The target is a PKD domain-containing protein from Bacteroidetes bacterium GWA2_32_17.

Target sequence: MKIRKAILLIIFVQCVLSCNRPNPTACFTVNKSTVNVGDTIIFTNCSEYDGGSTYTIWQLGDTQIVNNGENVQRVYNISKQYIITISIGGRSDGDSQSKKIIIQ

Starting nanobody, numbered sequentially along the chain: QVQLQESGGGLVQSGGSLRLSCAASRNNVNFFWMGWYRQAPGNQRELVASILVVVYTYYVDSVKGRFTISRDIAENTVYLQMNSLNPEDTAVYYCKGKAPIDGTKLEYWGKGTQVTVSS

Co-folded model of the target and the binder:
Amino acid sequence: MKIRKAILLIIFVQCVLSCNRPNPTACFTVNKSTVNVGDTIIFTNCSEYDGGSTYTIWQLGDTQIVNNGENVQRVYNISKQYIITISIGGRSDGDSQSKKIIIQ
Amino acid sequence: QVQLQESGGGLVQSGGSLRLSCAASRNNVNFFWMGWYRQAPGNQRELVASILVVVYTYYVDSVKGRFTISRDIAENTVYLQMNSLNPEDTAVYYCKGKAPIDGTKLEYWGKGTQVTVSS
């Protein structure tokens, strides 16, 4: 039997599958980009993950880091502009998206 | 114009330890992912360890339990603590960082630092 052909076919199939894997794409929405101190803001994850085990980290602009892939609610008590960042990633790759919000 | 610079490499005896550092030339680039790669002579560059922000880490099996990746966000620096070194760890070690800015190339590589582990 042609073991060499079977090995070459397995290698070729693995390369094709690996070469077609989509890149992760970070995405989030915010229900309001300008709010008052004390209002609740909702950040919603719309990221596309690469199909493997990947992680999600939120940086909410006030030293707080949140480790989950779901929606996050936050109340800000200081009037200023914050940069909100979602970061997603795995072993060898990742993506990030940032947005400004204004607390007045 | 961001440059990554590795330091902490050198010659060490088998069983020894080294700590690698990689610092950005500017602190206004927020890397969301950083990693350490290594390349031994005649081999391809391989991922050794990575960290997402400061929390989720990955290690290649051959270094698991011996190497630890960590970050200092305030200093914009990533570290690789390498314990129980053996000659198979001999390589040039490279730092890589990814930053979140749209519309530009977001991958940055260091120039490398040599690690040599003698028998």
């Amino acid at each position: 039997m042609k073991i060499r052909k079977a090995i070459l076919l397995i290698i070729f199939v693995q390369c094709v599958l690996s070469c077609n894997r989509p890149n992760p794409t970070a995405c989030f929405t915010v229900n309001k980009s300008t709010v008052n101190v004390g209002d609740t803001i909702i950040f919603t994850n719309c990221s596309e993950y690469d199909g493997g085990s990947t992680y999600t980290i939120w940086q909410l602009g006030d030293t707080q880091i949140v480790n989950n892939g779901e929606n996050v609610q936050r109340v800000y008590n200081i009037s200023k502009q914050y940069i909100i960042t979602i970061s997603i990633g795995g072993r060898s790759d990742g993506d990030s998206q940032s947005k400004k919000i204004i607390i007045q | 114009q961001v440059q990554l610079q590795e330091s902490g490499g050198g010659l060490v005896q088998s069983g020894g330890s080294l700590r690698l550092s990689c610092a950005a030339s500017r602190n206004n680039v927020n890397f969301f992912w950083m990693g350490w790669y290594r390349q031994a002579p005649g081999n391809q560059r391989e991922l050794v360890a990575s960290i997402l922000v400061v929390v989720y880490t990955y290690y290649v099996d051959s270094v698991k339990g011996r190497f630890t990746i960590s970050r200092d966000i305030a200093e914009n620096t990533v570290y690789l603590q390498m314990n129980s070194l053996n000659p198979e760890d001999t390589a040039v070690y490279y730092c890589k960082g990814k930053a979140p800015i749209d519309g530009t190339k977001l991958e940055y590589w260091g120039k490398g630092t040599q690690v040599t582990v003698s028998s």

All structures and binding effects here are computed estimates that only experiments could confirm.

## Step 1: S50P and V55P

Two CDR2 residues become proline. Binder S50 hydrogen-bonds to the backbone of target R91, and binder V55 rests against target I57 and N67. The pair is computed to be strongly unfavorable, so the starting design remains the baseline. The model finds no reliable binding pose. Proline restricts the backbone and may distort CDR2, but neither substitution can be blamed individually.

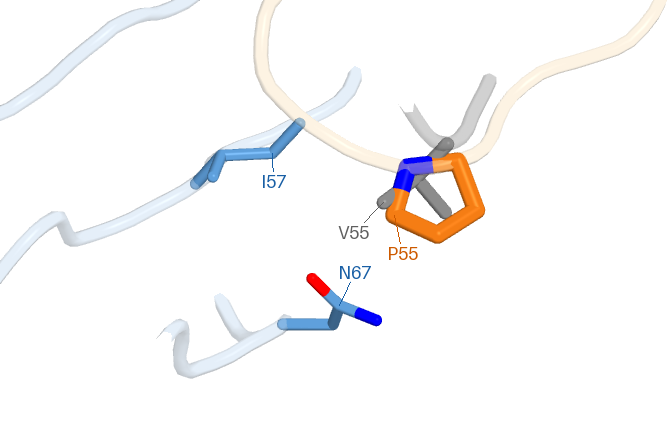
V55P overlaid on the earlier pose beside target I57 and N67, with the old side chain gray, the new one orange and target residues blue. Only one of the repeated predictions is pictured each time, with dashes for its possible hydrogen bonds; the text follows the consensus of the predictions, so the two can differ.

## Step 2: P100L

In CDR3, P100 only grazes target S96. With leucine here, the nanobody is more likely to bind, by the model, and this becomes the baseline. L100 packs against target S96 and Q97, probably because it reaches farther along that strand. Elsewhere, binder W33 moves from target S92 to G94, while binder F32 loses G94 and S50 loses its hydrogen bond.

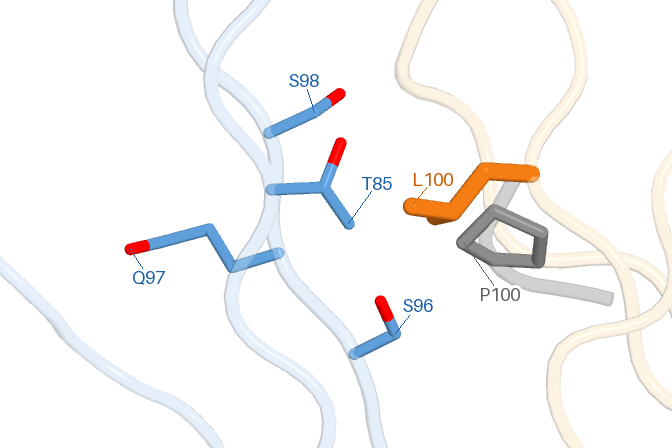
P100L with target T85, S96, Q97 and S98.

## Step 3: L100V

Valine replaces the leucine lying against target S96 and Q97. The substitution is computed to be unfavorable, and L100 stays. V100 keeps only S96, and binder W33 loses target G94. Both side chains are hydrophobic, so valine's shorter reach is the likely shortcoming.

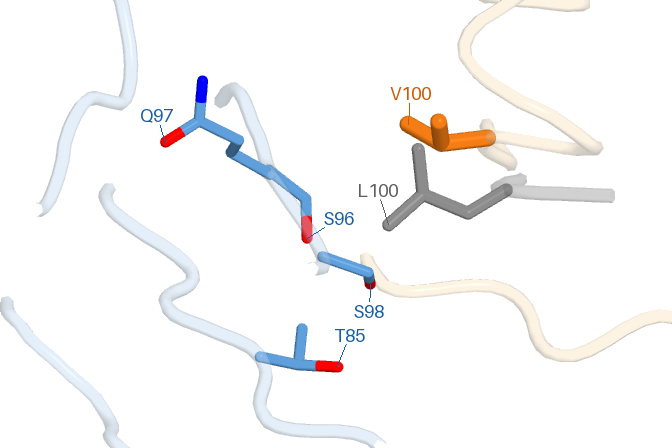
L100V with target T85, S96, Q97 and S98.

## Step 4: L100K

The same leucine, touching target S96 and Q97, now becomes lysine. By the model, binding is more likely, and K100 enters the baseline. It packs against target D95, forms a salt bridge with it and hydrogen-bonds to the S96 backbone. A long, positive side chain plausibly suits this acidic spot. The pose also shifts: binder F32 regains target G94, and W33 trades packing on target D93 and G94 for hydrogen bonds to the G90 and R91 backbone.

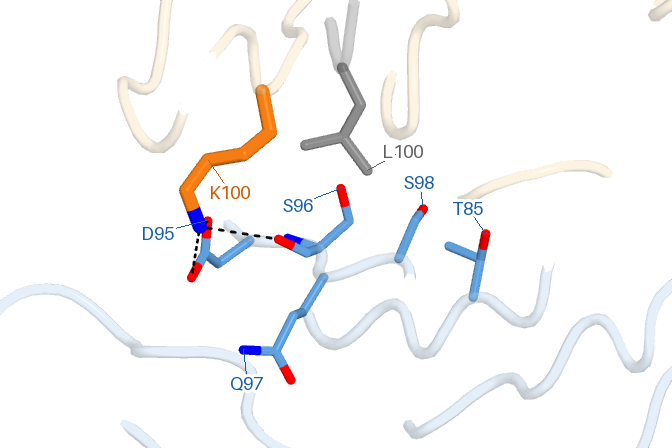
L100K with target D95, S96, Q97 and S98.

## Step 5: F32H

F32 in CDR1 covers target G94, D95 and S96. Histidine in its place is computed to be highly unfavorable and is dropped. H32 keeps those contacts and adds a hydrogen bond to S96, but the pose shifts. Binder N30 reaches target Q59 and T85, while W33 loses its hold on target G90 and R91. Position 32 may prefer a nonpolar side chain, with new hydrogen bonds failing to repay the cost of burying a polar ring.

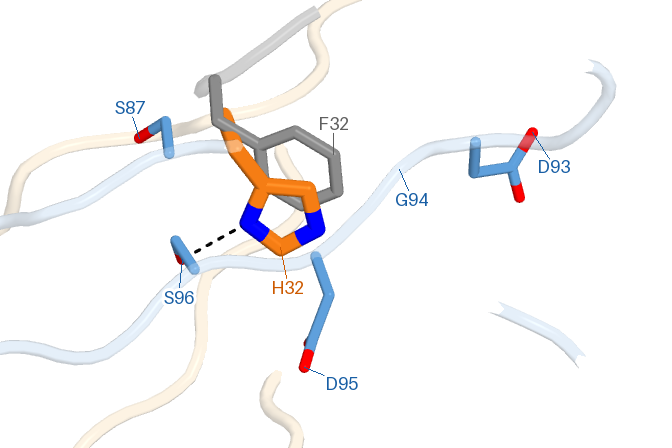
F32H with target S87, G94, D95 and S96.

## Step 6: Y58F

This substitution removes the hydroxyl from Y58, a CDR2 residue lying against target R91. Computed binding is essentially unchanged, so the baseline keeps tyrosine. F58 makes the same contact, suggesting that the hydroxyl contributes little.

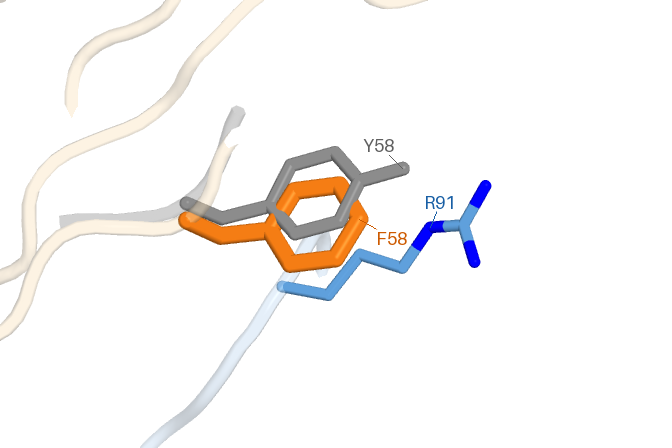
Y58F beside target R91.

## Step 7: D102G

Glycine replaces D102, a CDR3 residue with no lasting target contact. The variant is about as likely to bind, by the model, and the baseline stands. G102 also makes no steady contact, which probably explains the indifference.

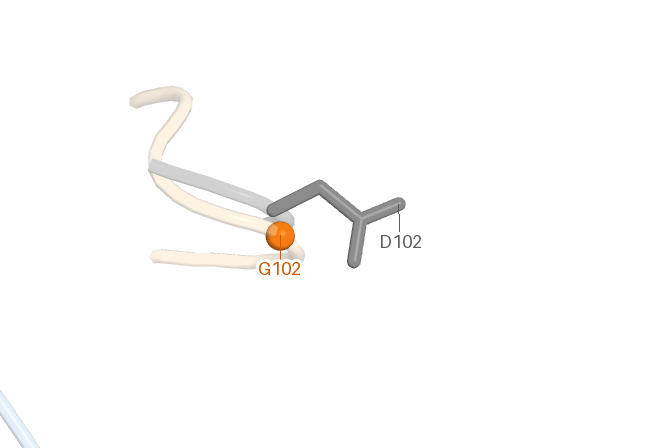
D102G, with no target residue close enough to draw.

## Step 8: F32L and K100L

Two residues become leucine: F32, which covers target G94, D95 and S96, and K100, which bridges to target D95 and bonds to the S96 backbone. Together they are computed to be favorable, and both join the baseline.

In a shifted pose, L32 touches only S96, while L100 extends along target S96, Q97 and S98. Binder W33 leaves target G90 and R91 for D93 and G94, and framework Y37 gains a hydrogen bond to the target S92 backbone. Lysine beat leucine at 100 while F32 was present, so the smaller L32 may be what lets L100 settle along the strand. L32 with K100 remains untested.

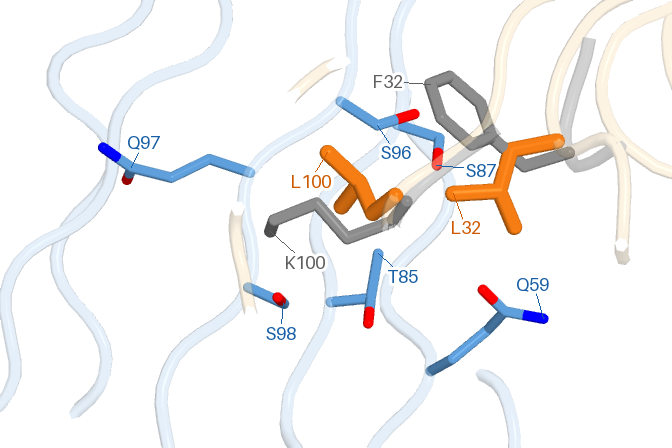
F32L and K100L near target T85, S87, S96, Q97 and S98, with the old binder overlaid on the new pose.

## Step 9: N30D

N30 in CDR1 has no persistent target contact in the baseline. Changing it to aspartate makes binding less likely, by the model, and asparagine is retained. D30 has no steady contact either, so the contacts leave this result unexplained.

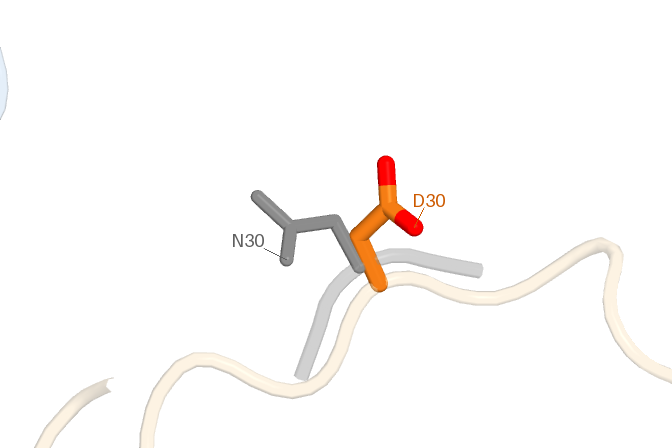
N30D, with no target residue within drawing range.

## Step 10: N28D

Nearby N28, also without a steady target contact, receives the same substitution. It is computed to be unfavorable and is not kept. D28 stays clear of the target, yet binder Y37 loses its bond to target S92, and framework L47 loses target R91. The effect appears indirect, perhaps through CDR1 shape or charge.

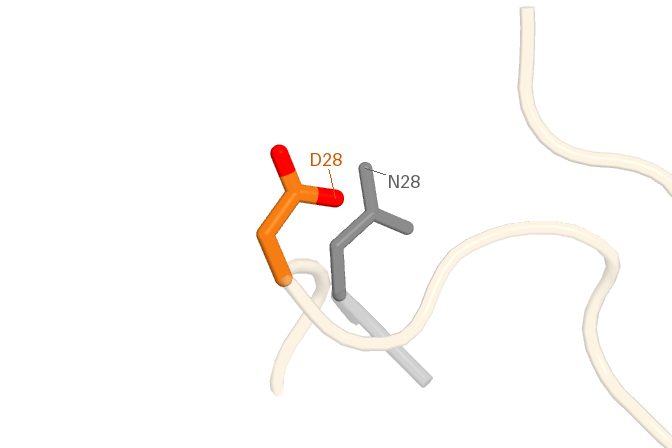
N28D, with no target residue near enough to show.

## Step 11: V54G

V54 sits in CDR2 without consistently touching the target. Glycine here is computed to be roughly neutral, leaving the baseline as it is. G54 gains no contact, and the valine side chain seems dispensable.

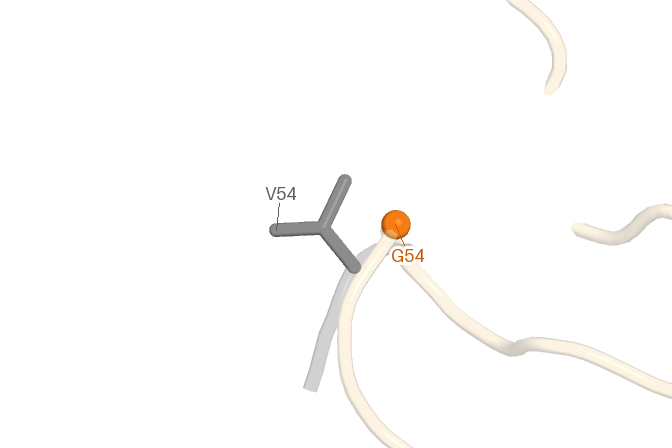
V54G, with no target residue close enough to appear.

## Step 12: W33D

Aspartate replaces the CDR1 tryptophan that packs against target D93 and G94. By the model, this variant is far less likely to bind, so W33 stays. No dependable pose emerges. The substitution removes a broad aromatic surface and would put a negative charge near target D93, and either could account for the loss.

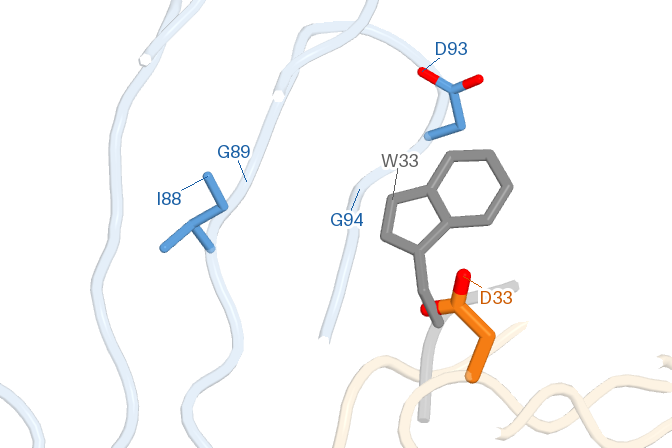
W33D with target I88, G89, D93 and G94.

## Step 13: Y58R

Y58, still resting on target R91, becomes arginine. The model finds binding about equally likely, and tyrosine remains. R58 packs against target G90 and hydrogen-bonds to its backbone, but brings positive charge close to R91, which binder L47 stops touching. These gains and costs may cancel.

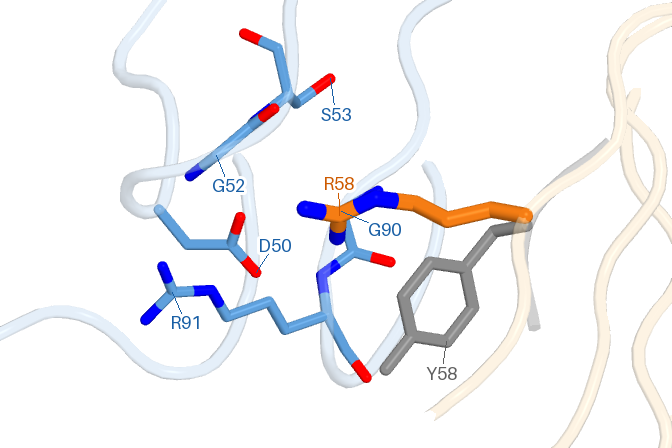
Y58R with target D50, S53, G90 and R91.

## Step 14: L52F

L52 in CDR2 nestles against target I57, S87 and I88. Phenylalanine is computed to be very unfavorable, and the baseline keeps leucine. The model cannot place this variant with confidence. The larger, rigid ring probably overfills a space that suits leucine.

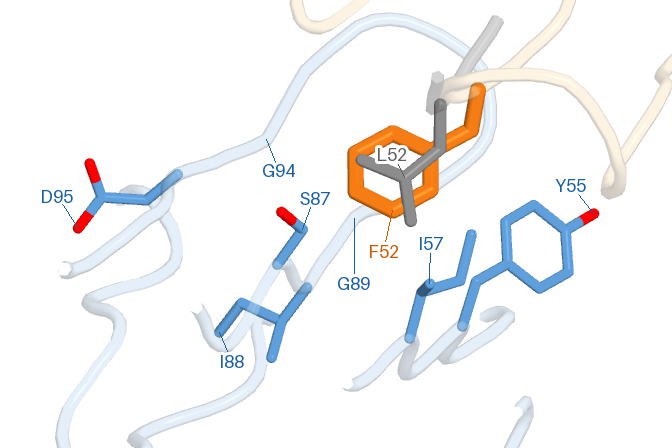
L52F with target Y55, I57, S87 and I88.

## Step 15: Y56N

In CDR2, Y56 hydrogen-bonds to target S53 and packs against target Y55. With asparagine, the nanobody is less likely to bind, by the model, so Y56 stays. N56 touches target Y55 and I57 but misses S53. Binder L52 gains packing against target Y55, and the backbone of binder T57 bonds to that residue, apparently without making up for the lost tyrosine.

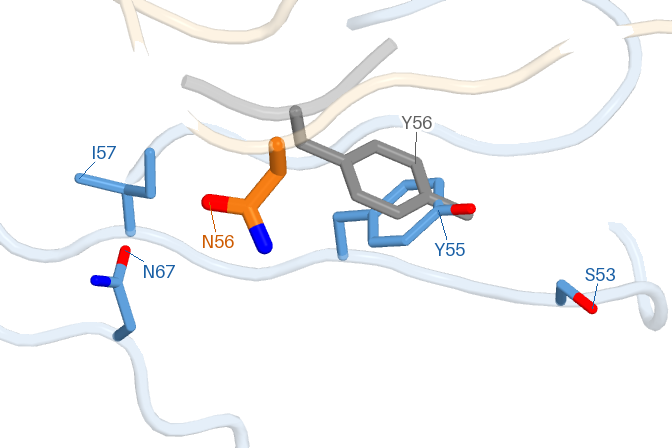
Y56N with target S53, Y55, I57 and N67.

## Step 16: Y56F

Phenylalanine keeps the Y56 ring that meets target Y55 but lacks the hydroxyl available to target S53. The computed effect is strongly unfavorable, and the baseline holds. F56 packs against target Y55, I57 and V66, while binder Y37 and L47 lose target S92 and R91, respectively. Both replacements forfeit the S53 bond, suggesting that it helps position the nanobody. Asparagine may suffer less because other contacts partly compensate.

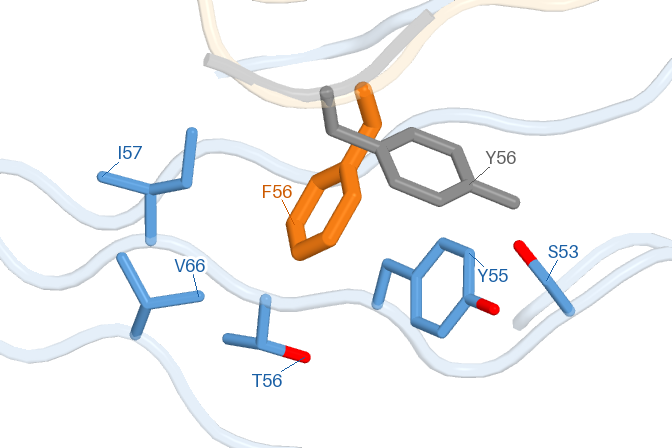
Y56F with target S53, Y55, I57 and V66.

## What the target favors

The best design comes from step 8 and differs from the start by F32L and P100L. By the model, it is far more likely to bind than the starting nanobody, and its interface is confidently predicted.

Final sequence: QVQLQESGGGLVQSGGSLRLSCAASRNNVNFLWMGWYRQAPGNQRELVASILVVVYTYYVDSVKGRFTISRDIAENTVYLQMNSLNPEDTAVYYCKGKALIDGTKLEYWGKGTQVTVSS

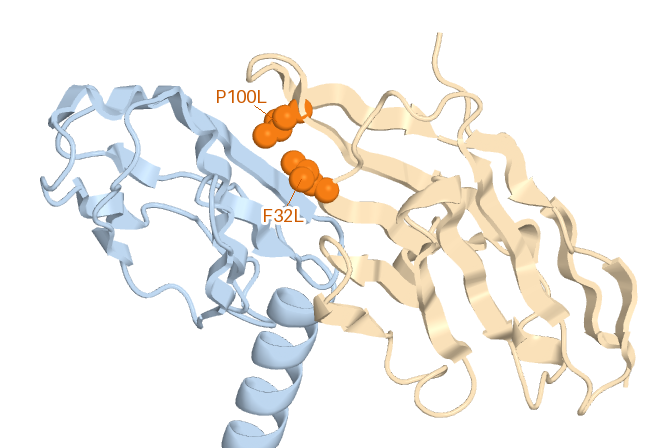
The final complex, with the target pale blue, the binder pale orange and side chains that differ from the start as orange spheres.

The predictions favor leucines at binder positions 32 and 100 along the target's S96–S98 strand. Position 100 appears to need reach, and lysine also serves when paired with F32. Binder W33 supplies a broad ring against target D93 and G94, L52 a moderately sized aliphatic side chain against target I57, S87 and I88, and Y56 both packing on target Y55 and a hydrogen bond to target S53.

In the modelled interface, binder K96 and K98 form salt bridges with target D93, and K105 with target D95, while framework Y37 and L47 hold the target's R91–S92 loop. These residues were not varied, so their importance is inferred. Binder positions 54, 58 and 102 tolerate the substitutions tried, without gain.

The predictions argue against aspartate at binder positions 28, 30 or 33, histidine at 32, valine at 100, extra bulk at 52, paired prolines at 50 and 55, and replacements for Y56 that give up its hydrogen bond.